The starting design is a 125-residue nanobody set against a TlpA family protein disulfide reductase from Aquimarina. All structures and binding outcomes here come from computation, and none has been measured.

Target: MKIKFLPYVLFLVTFLSNAQTNNTALKVGDEFPYFELETIDGHTVTSDDIRGKLVFFNLWFIHCKPCIDELPELNTLKDHYEDDVIFISATFENESDVKQFLLHTKFNFEYIATDAGPFLKNQIGNISYPKNFIIDYDGTIKAIKGGLPVKTVTTLDNKIVKKKSDYTYFARYLDDLINY

Starting nanobody: QVQLVESGGGLVQTGGSLRLSCAASGRTSDIYYMGWFRQAPGKEREFVSSIKFSIDLKFYANSVKGRFTISRDNAKNTVYLQMNSLKAEDTAVYYCAAATEKISPFFPEEEYDYWGQGTQVTVSS

Numbering is sequential along each chain, with no antibody scheme. The nanobody's Y32, K52, S54 and K102 gather around an acidic target loop bearing E82 and D83. Its I55, L57 and F59 cover target V85, I86 and Y111, while F106 rests on target I40, D41 and H43. Framework residues F47, N62 and K65 meet the target between G42 and D49. Each mutant is built from the baseline, the best design so far, and compared with it.

## Position 105

P105N replaces a CDR3 proline that grazes target F109 and E110. How does this mutant stack up against the baseline on predicted binding? It comes out ahead and becomes the baseline.

N105 only brushes target D41, but the binder's S104 now meets target N108, F106 meets target E110, and the Y60 backbone hydrogen-bonds to target H43. Removing proline's constraint may let the loop settle better.

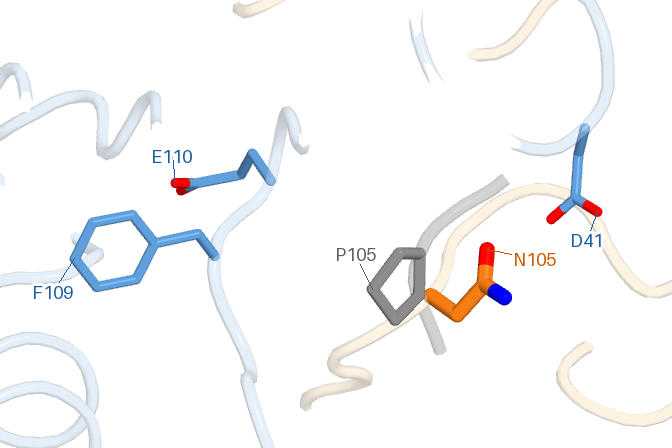
P105N beside target D41, F109 and E110, with the old side chain gray, the new one orange and target residues blue. The close-ups each come from a single predicted structure, whose polar contacts are dashed; the discussion ignores those that don't recur across predictions.

## Positions 55, 102 and 106

In CDR2, I55 lies against target D83 and D84. In CDR3, K102 pairs with target E82 and D83, and F106 touches target E110. How would I55L, K102E and F106G change modelled engagement? They weaken it greatly, leaving no reliable pose.

A glutamate facing acids probably repels them, and glycine surrenders a whole ring, but neither effect is isolated.

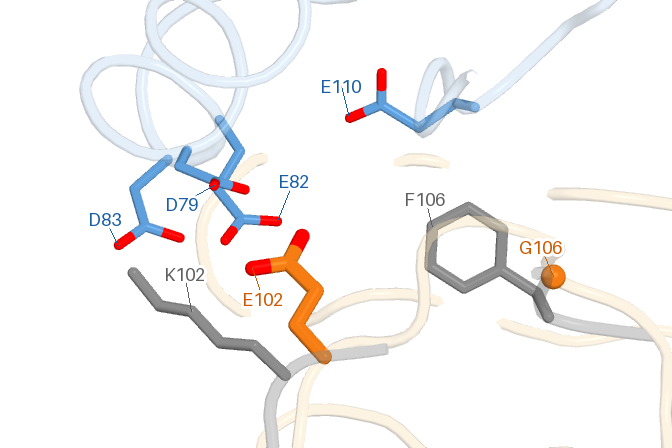
K102E and F106G overlaid on the baseline pose, near target D79, E82, D83 and E110.

## Position 52

CDR2's K52 forms salt bridges with target E82 and E110, close to the like charge of target K78. Might K52R make a weaker binder? Yes, the prediction is weaker.

Arginine keeps both bridges and adds packing, while the binder's Y60 and N62 lose hydrogen bonds to target H43 and E38. Perhaps the larger group fits less comfortably, though the contacts give no clear explanation.

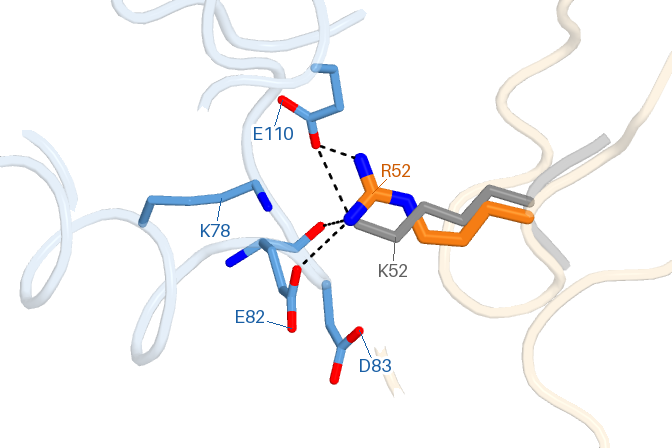
K52R among target K78, E82, D83 and E110.

## Position 59

CDR2's F59 leans on target E110 and Y111. Where does F59M stand against the baseline? Predicted binding is roughly level, so phenylalanine stays.

Methionine retains the contact with target Y111, although that with E110 goes, as does the binder's Y60 hydrogen bond. A flexible hydrophobic chain apparently serves about as well as the ring.

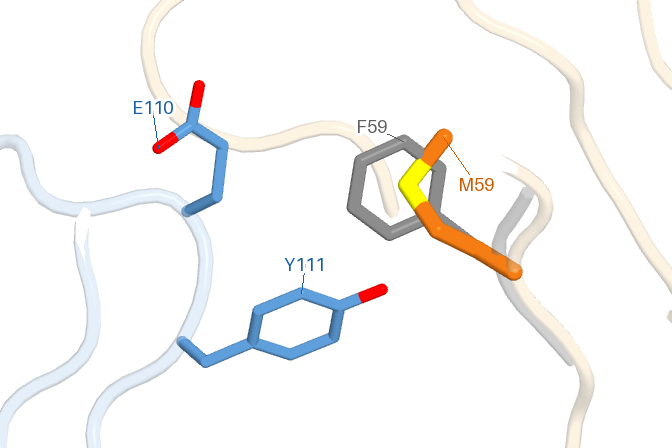
F59M next to target E110 and Y111.

## Positions 32, 55 and 105

CDR1's Y32 has no steady partner in this baseline, I55 touches target D83 and D84, and N105 brushes target D41. What would Y32N, I55H and N105H do to engagement? It is predicted to fall sharply, and no trustworthy pose emerges.

Both mutants altering I55 have now fared badly, which casts suspicion on that position without settling the matter.

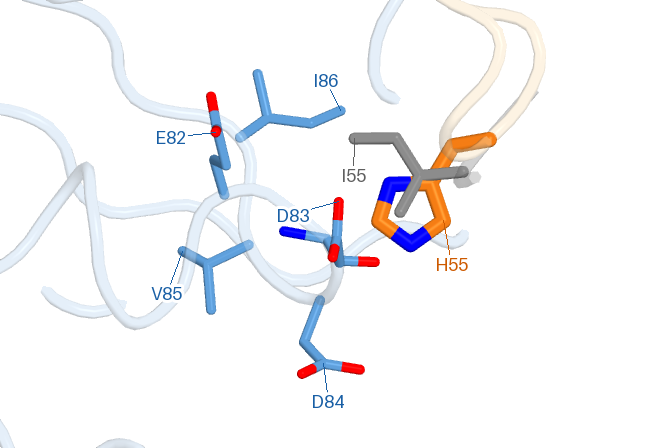
I55H beside the target stretch from E82 to I86.

## Position 33

Y33A trims a CDR1 tyrosine that makes only glancing contact with target E82. Is the result a weaker binder? No, it is predicted to be stronger, and A33 joins N105 in the baseline.

Alanine has no steady contact, but neighboring Y32 now packs against target E82 and hydrogen-bonds to it. Removing one ring may make room for the other, seemingly outweighing the lost contacts of binder F47, Y60 and N62 with target H43 and E38.

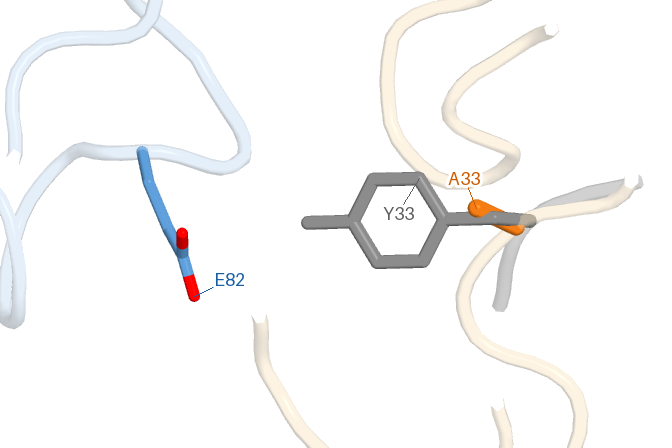
Y33A near target E82.

## Position 104

CDR3's S104 sits against target N108. How does S104T compare on computed binding? It is about even, and the baseline stands.

Threonine touches the same residue, so its extra methyl group seems to be accommodated without adding anything useful.

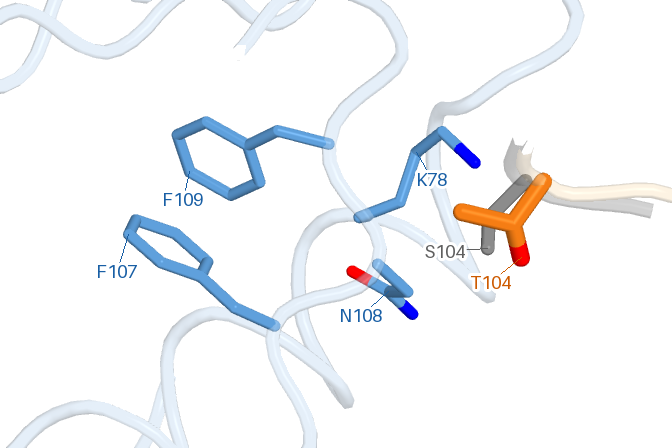
S104T with target K78, F107, N108 and F109.

## Position 56

CDR2's D56 just reaches target K53. How would D56W alter engagement? The model has it weakening, so aspartate stays.

Tryptophan makes the same marginal contact. It plausibly gives up a mild charge attraction while leaving a large hydrophobic ring with little to cover.

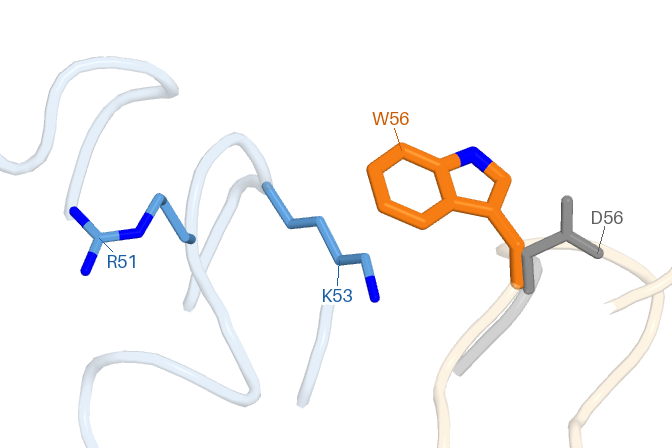
D56W near target R51 and K53.

## Position 102

K102 lies against target E82 and forms a salt bridge with it. Would K102R leave the binder weaker? No, just equivalent in the prediction, and lysine is kept.

Arginine preserves the bridge and adds a hydrogen bond to the backbone of target D79. The positive charge, which both residues supply, appears to be what matters.

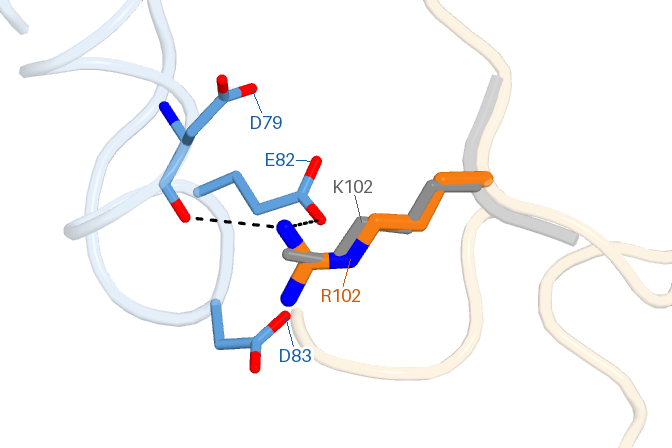
K102R facing target D79, E82 and D83.

## Position 55

I55 nestles among target K53, D83, D84 and V85, with its backbone hydrogen-bonded to K53. How does I55W measure up? It falls far behind on predicted binding, with no dependable pose.

Here the replacement acts alone. The site probably fits a compact, branched side chain and has no room for an indole ring.

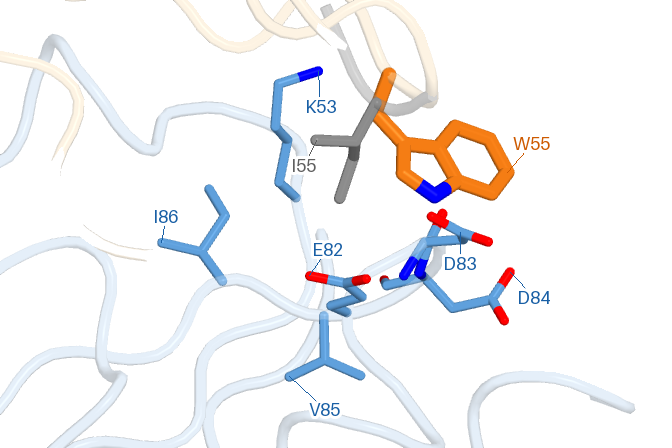
I55W overlaid on the baseline pose, among target K53 and E82 to I86.

## Positions 32, 55 and 102

Y32 hydrogen-bonds to target E82, K102 pairs with that same acid, and I55 occupies its niche beside target V85. How would Y32K, I55W and K102Y affect engagement? Modelled engagement drops steeply, again without a credible pose.

I55W does this much alone, so we learn little about its companions, except that they fail to rescue it.

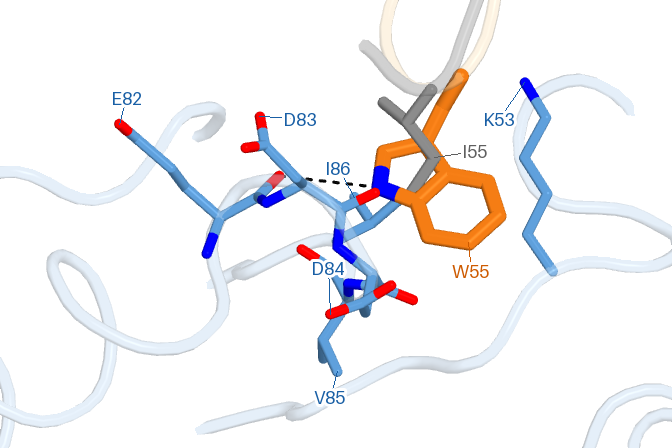
I55W with target K53 and E82 to I86.

## Positions 58, 59 and 107

In CDR2, the K58 backbone hydrogen-bonds to target Y111, and F59 covers target E110 and Y111. CDR3's F107 rests on target H43. Do K58S, F59W and F107M make a weaker binder? Yes, by prediction they do.

All three positions keep their partners. The binder's Y60 regains its bond to target H43, but N62 loses contact with H43 and the T44 backbone. A shift along the framework edge may be responsible, though no single replacement can be blamed.

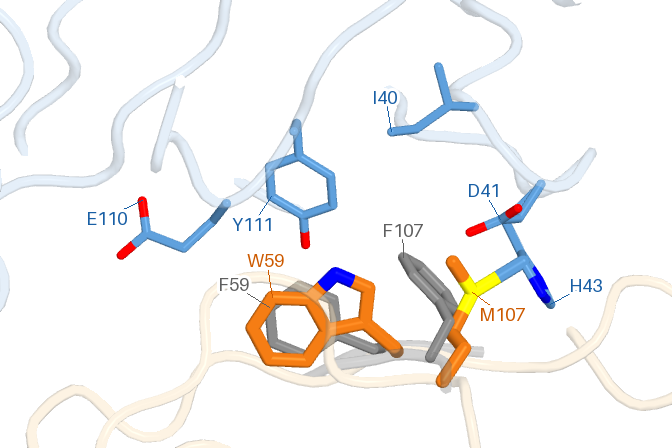
F59W and F107M with target I40, D41, H43, E110 and Y111.

## Positions 54, 57 and 104

In CDR2, S54 hydrogen-bonds to target D83 and L57 touches target I86, E110 and Y111, while CDR3's S104 meets target N108. Where does the mutant with S54Y, L57F and S104T place? Its computed binding trails the baseline.

Y54 loses the hydrogen bond, F57 trades target E110 for I50, and T104 keeps its partner. New packing by binder I55 and F107 does not compensate. Since S104T alone is neutral, the likelier cause is one or both of the added rings.

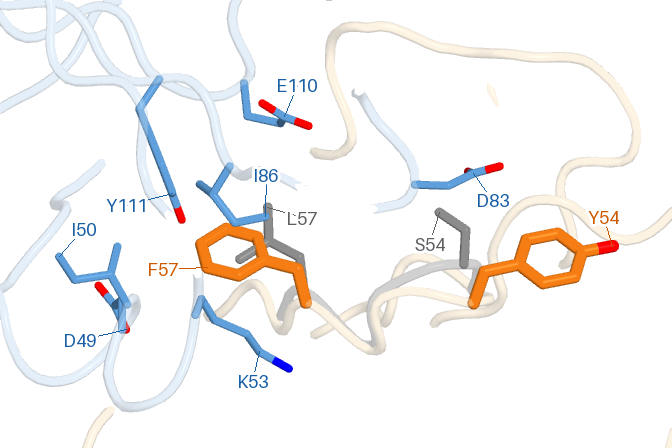
L57F and S54Y among target D49, I50, K53, D83, I86, E110 and Y111.

## Positions 102, 104 and 107

The binder's K102, S104 and F107 contact target E82, N108 and H43, respectively. What do K102R, S104T and F107Y do to engagement? They leave it essentially unchanged in the model, and the baseline holds.

Every partner is retained, and R102 again reaches the backbone of target D79. These conservative replacements seem to preserve the chemistry each site needs.

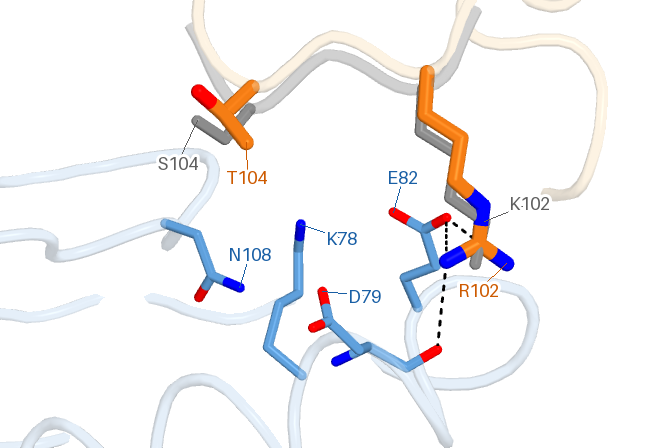
K102R and S104T near target K78, D79, E82 and N108.

## Positions 54, 56 and 107

The binder's S54 bonds to target D83, D56 skims target K53, and F107 lies on target H43. Might S54D, D56Y and F107T weaken binding? Yes, the predicted loss is large, and no convincing pose remains.

Aspartate at 54 would face another acid, making repulsion a reasonable suspect. Adding a ring at 56 and removing one at 107 could also contribute.

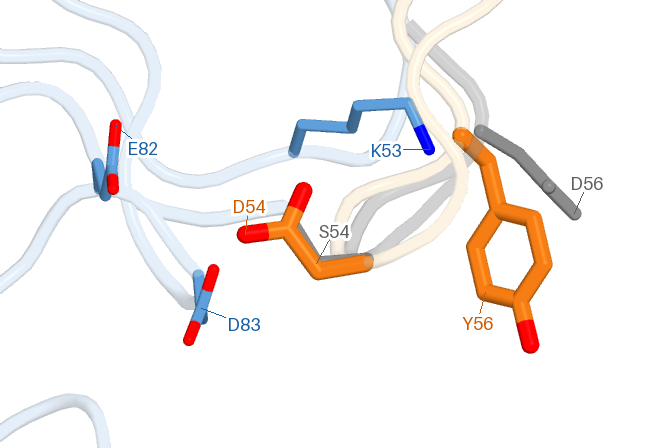
S54D and D56Y overlaid on the baseline pose, near target K53, E82 and D83.

## Positions 104, 105 and 107

In CDR3, S104 meets target N108, N105 brushes target D41, and F107 touches target H43. How does the mutant with S104T, N105R and F107Y stack up? It moves ahead on predicted binding and becomes the baseline.

R105 packs against target I40 and hydrogen-bonds to the F109 backbone, Y107 spans target D41 and H43, and T104 stays on N108. Arginine's reach is the likeliest explanation, since the other two replacements bring no gain alongside K102R, but N105R is never tested alone.

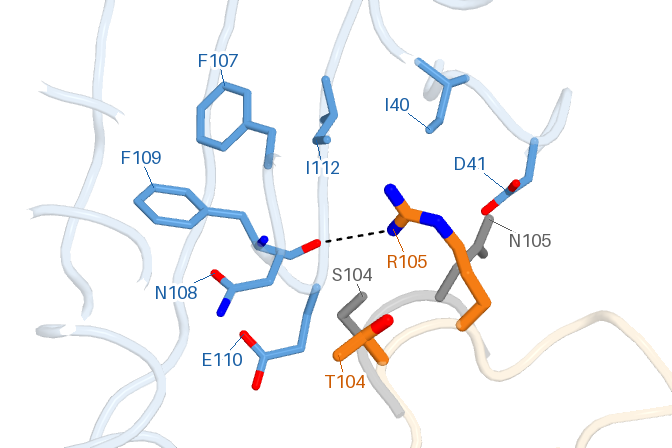
N105R and S104T with target I40, D41, F107, N108, F109, E110 and I112.

## What this target wants

That last mutant is the best overall. It differs from the start by Y33A, S104T, P105R and F107Y, and is predicted to bind far better, with a confidently modelled interface.

Final nanobody: QVQLVESGGGLVQTGGSLRLSCAASGRTSDIYAMGWFRQAPGKEREFVSSIKFSIDLKFYANSVKGRFTISRDNAKNTVYLQMNSLKAEDTAVYYCAAATEKITRFYPEEEYDYWGQGTQVTVSS

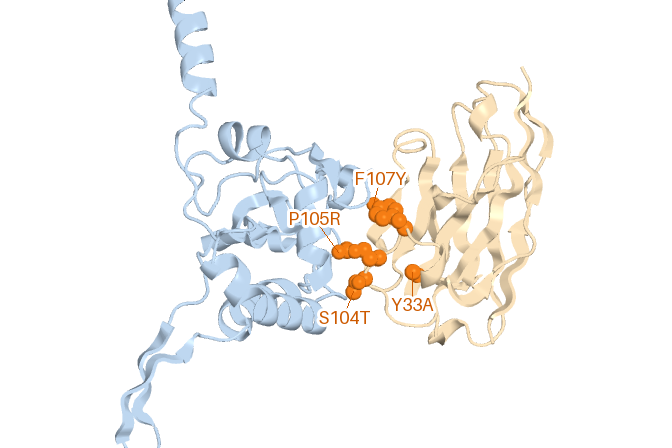
The final complex, with the target pale blue, the binder pale orange and side chains that differ from the start as orange spheres.

The predictions favor positive charges and hydrogen-bond donors around target E82 and D83: lysine at binder position 52, lysine or arginine at 102, serine at 54, and tyrosine at 32 beside a small residue at 33. Along target V85, I86 and Y111, they favor isoleucine at 55, leucine at 57 and phenylalanine or methionine at 59. Near target I40 to H43, CDR3 does best with arginine at 105 and an aromatic ring at 107, with serine or threonine at 104 against target N108. Framework N62 and K65 keep their hold on the target's G42 to D49 stretch.

The predictions argue against tryptophan at binder positions 55 and 56, and against arginine at 52. Other changes at 55, and acids at 54 or 102 facing the target's acidic loop, also look risky, although that evidence comes only from combined replacements.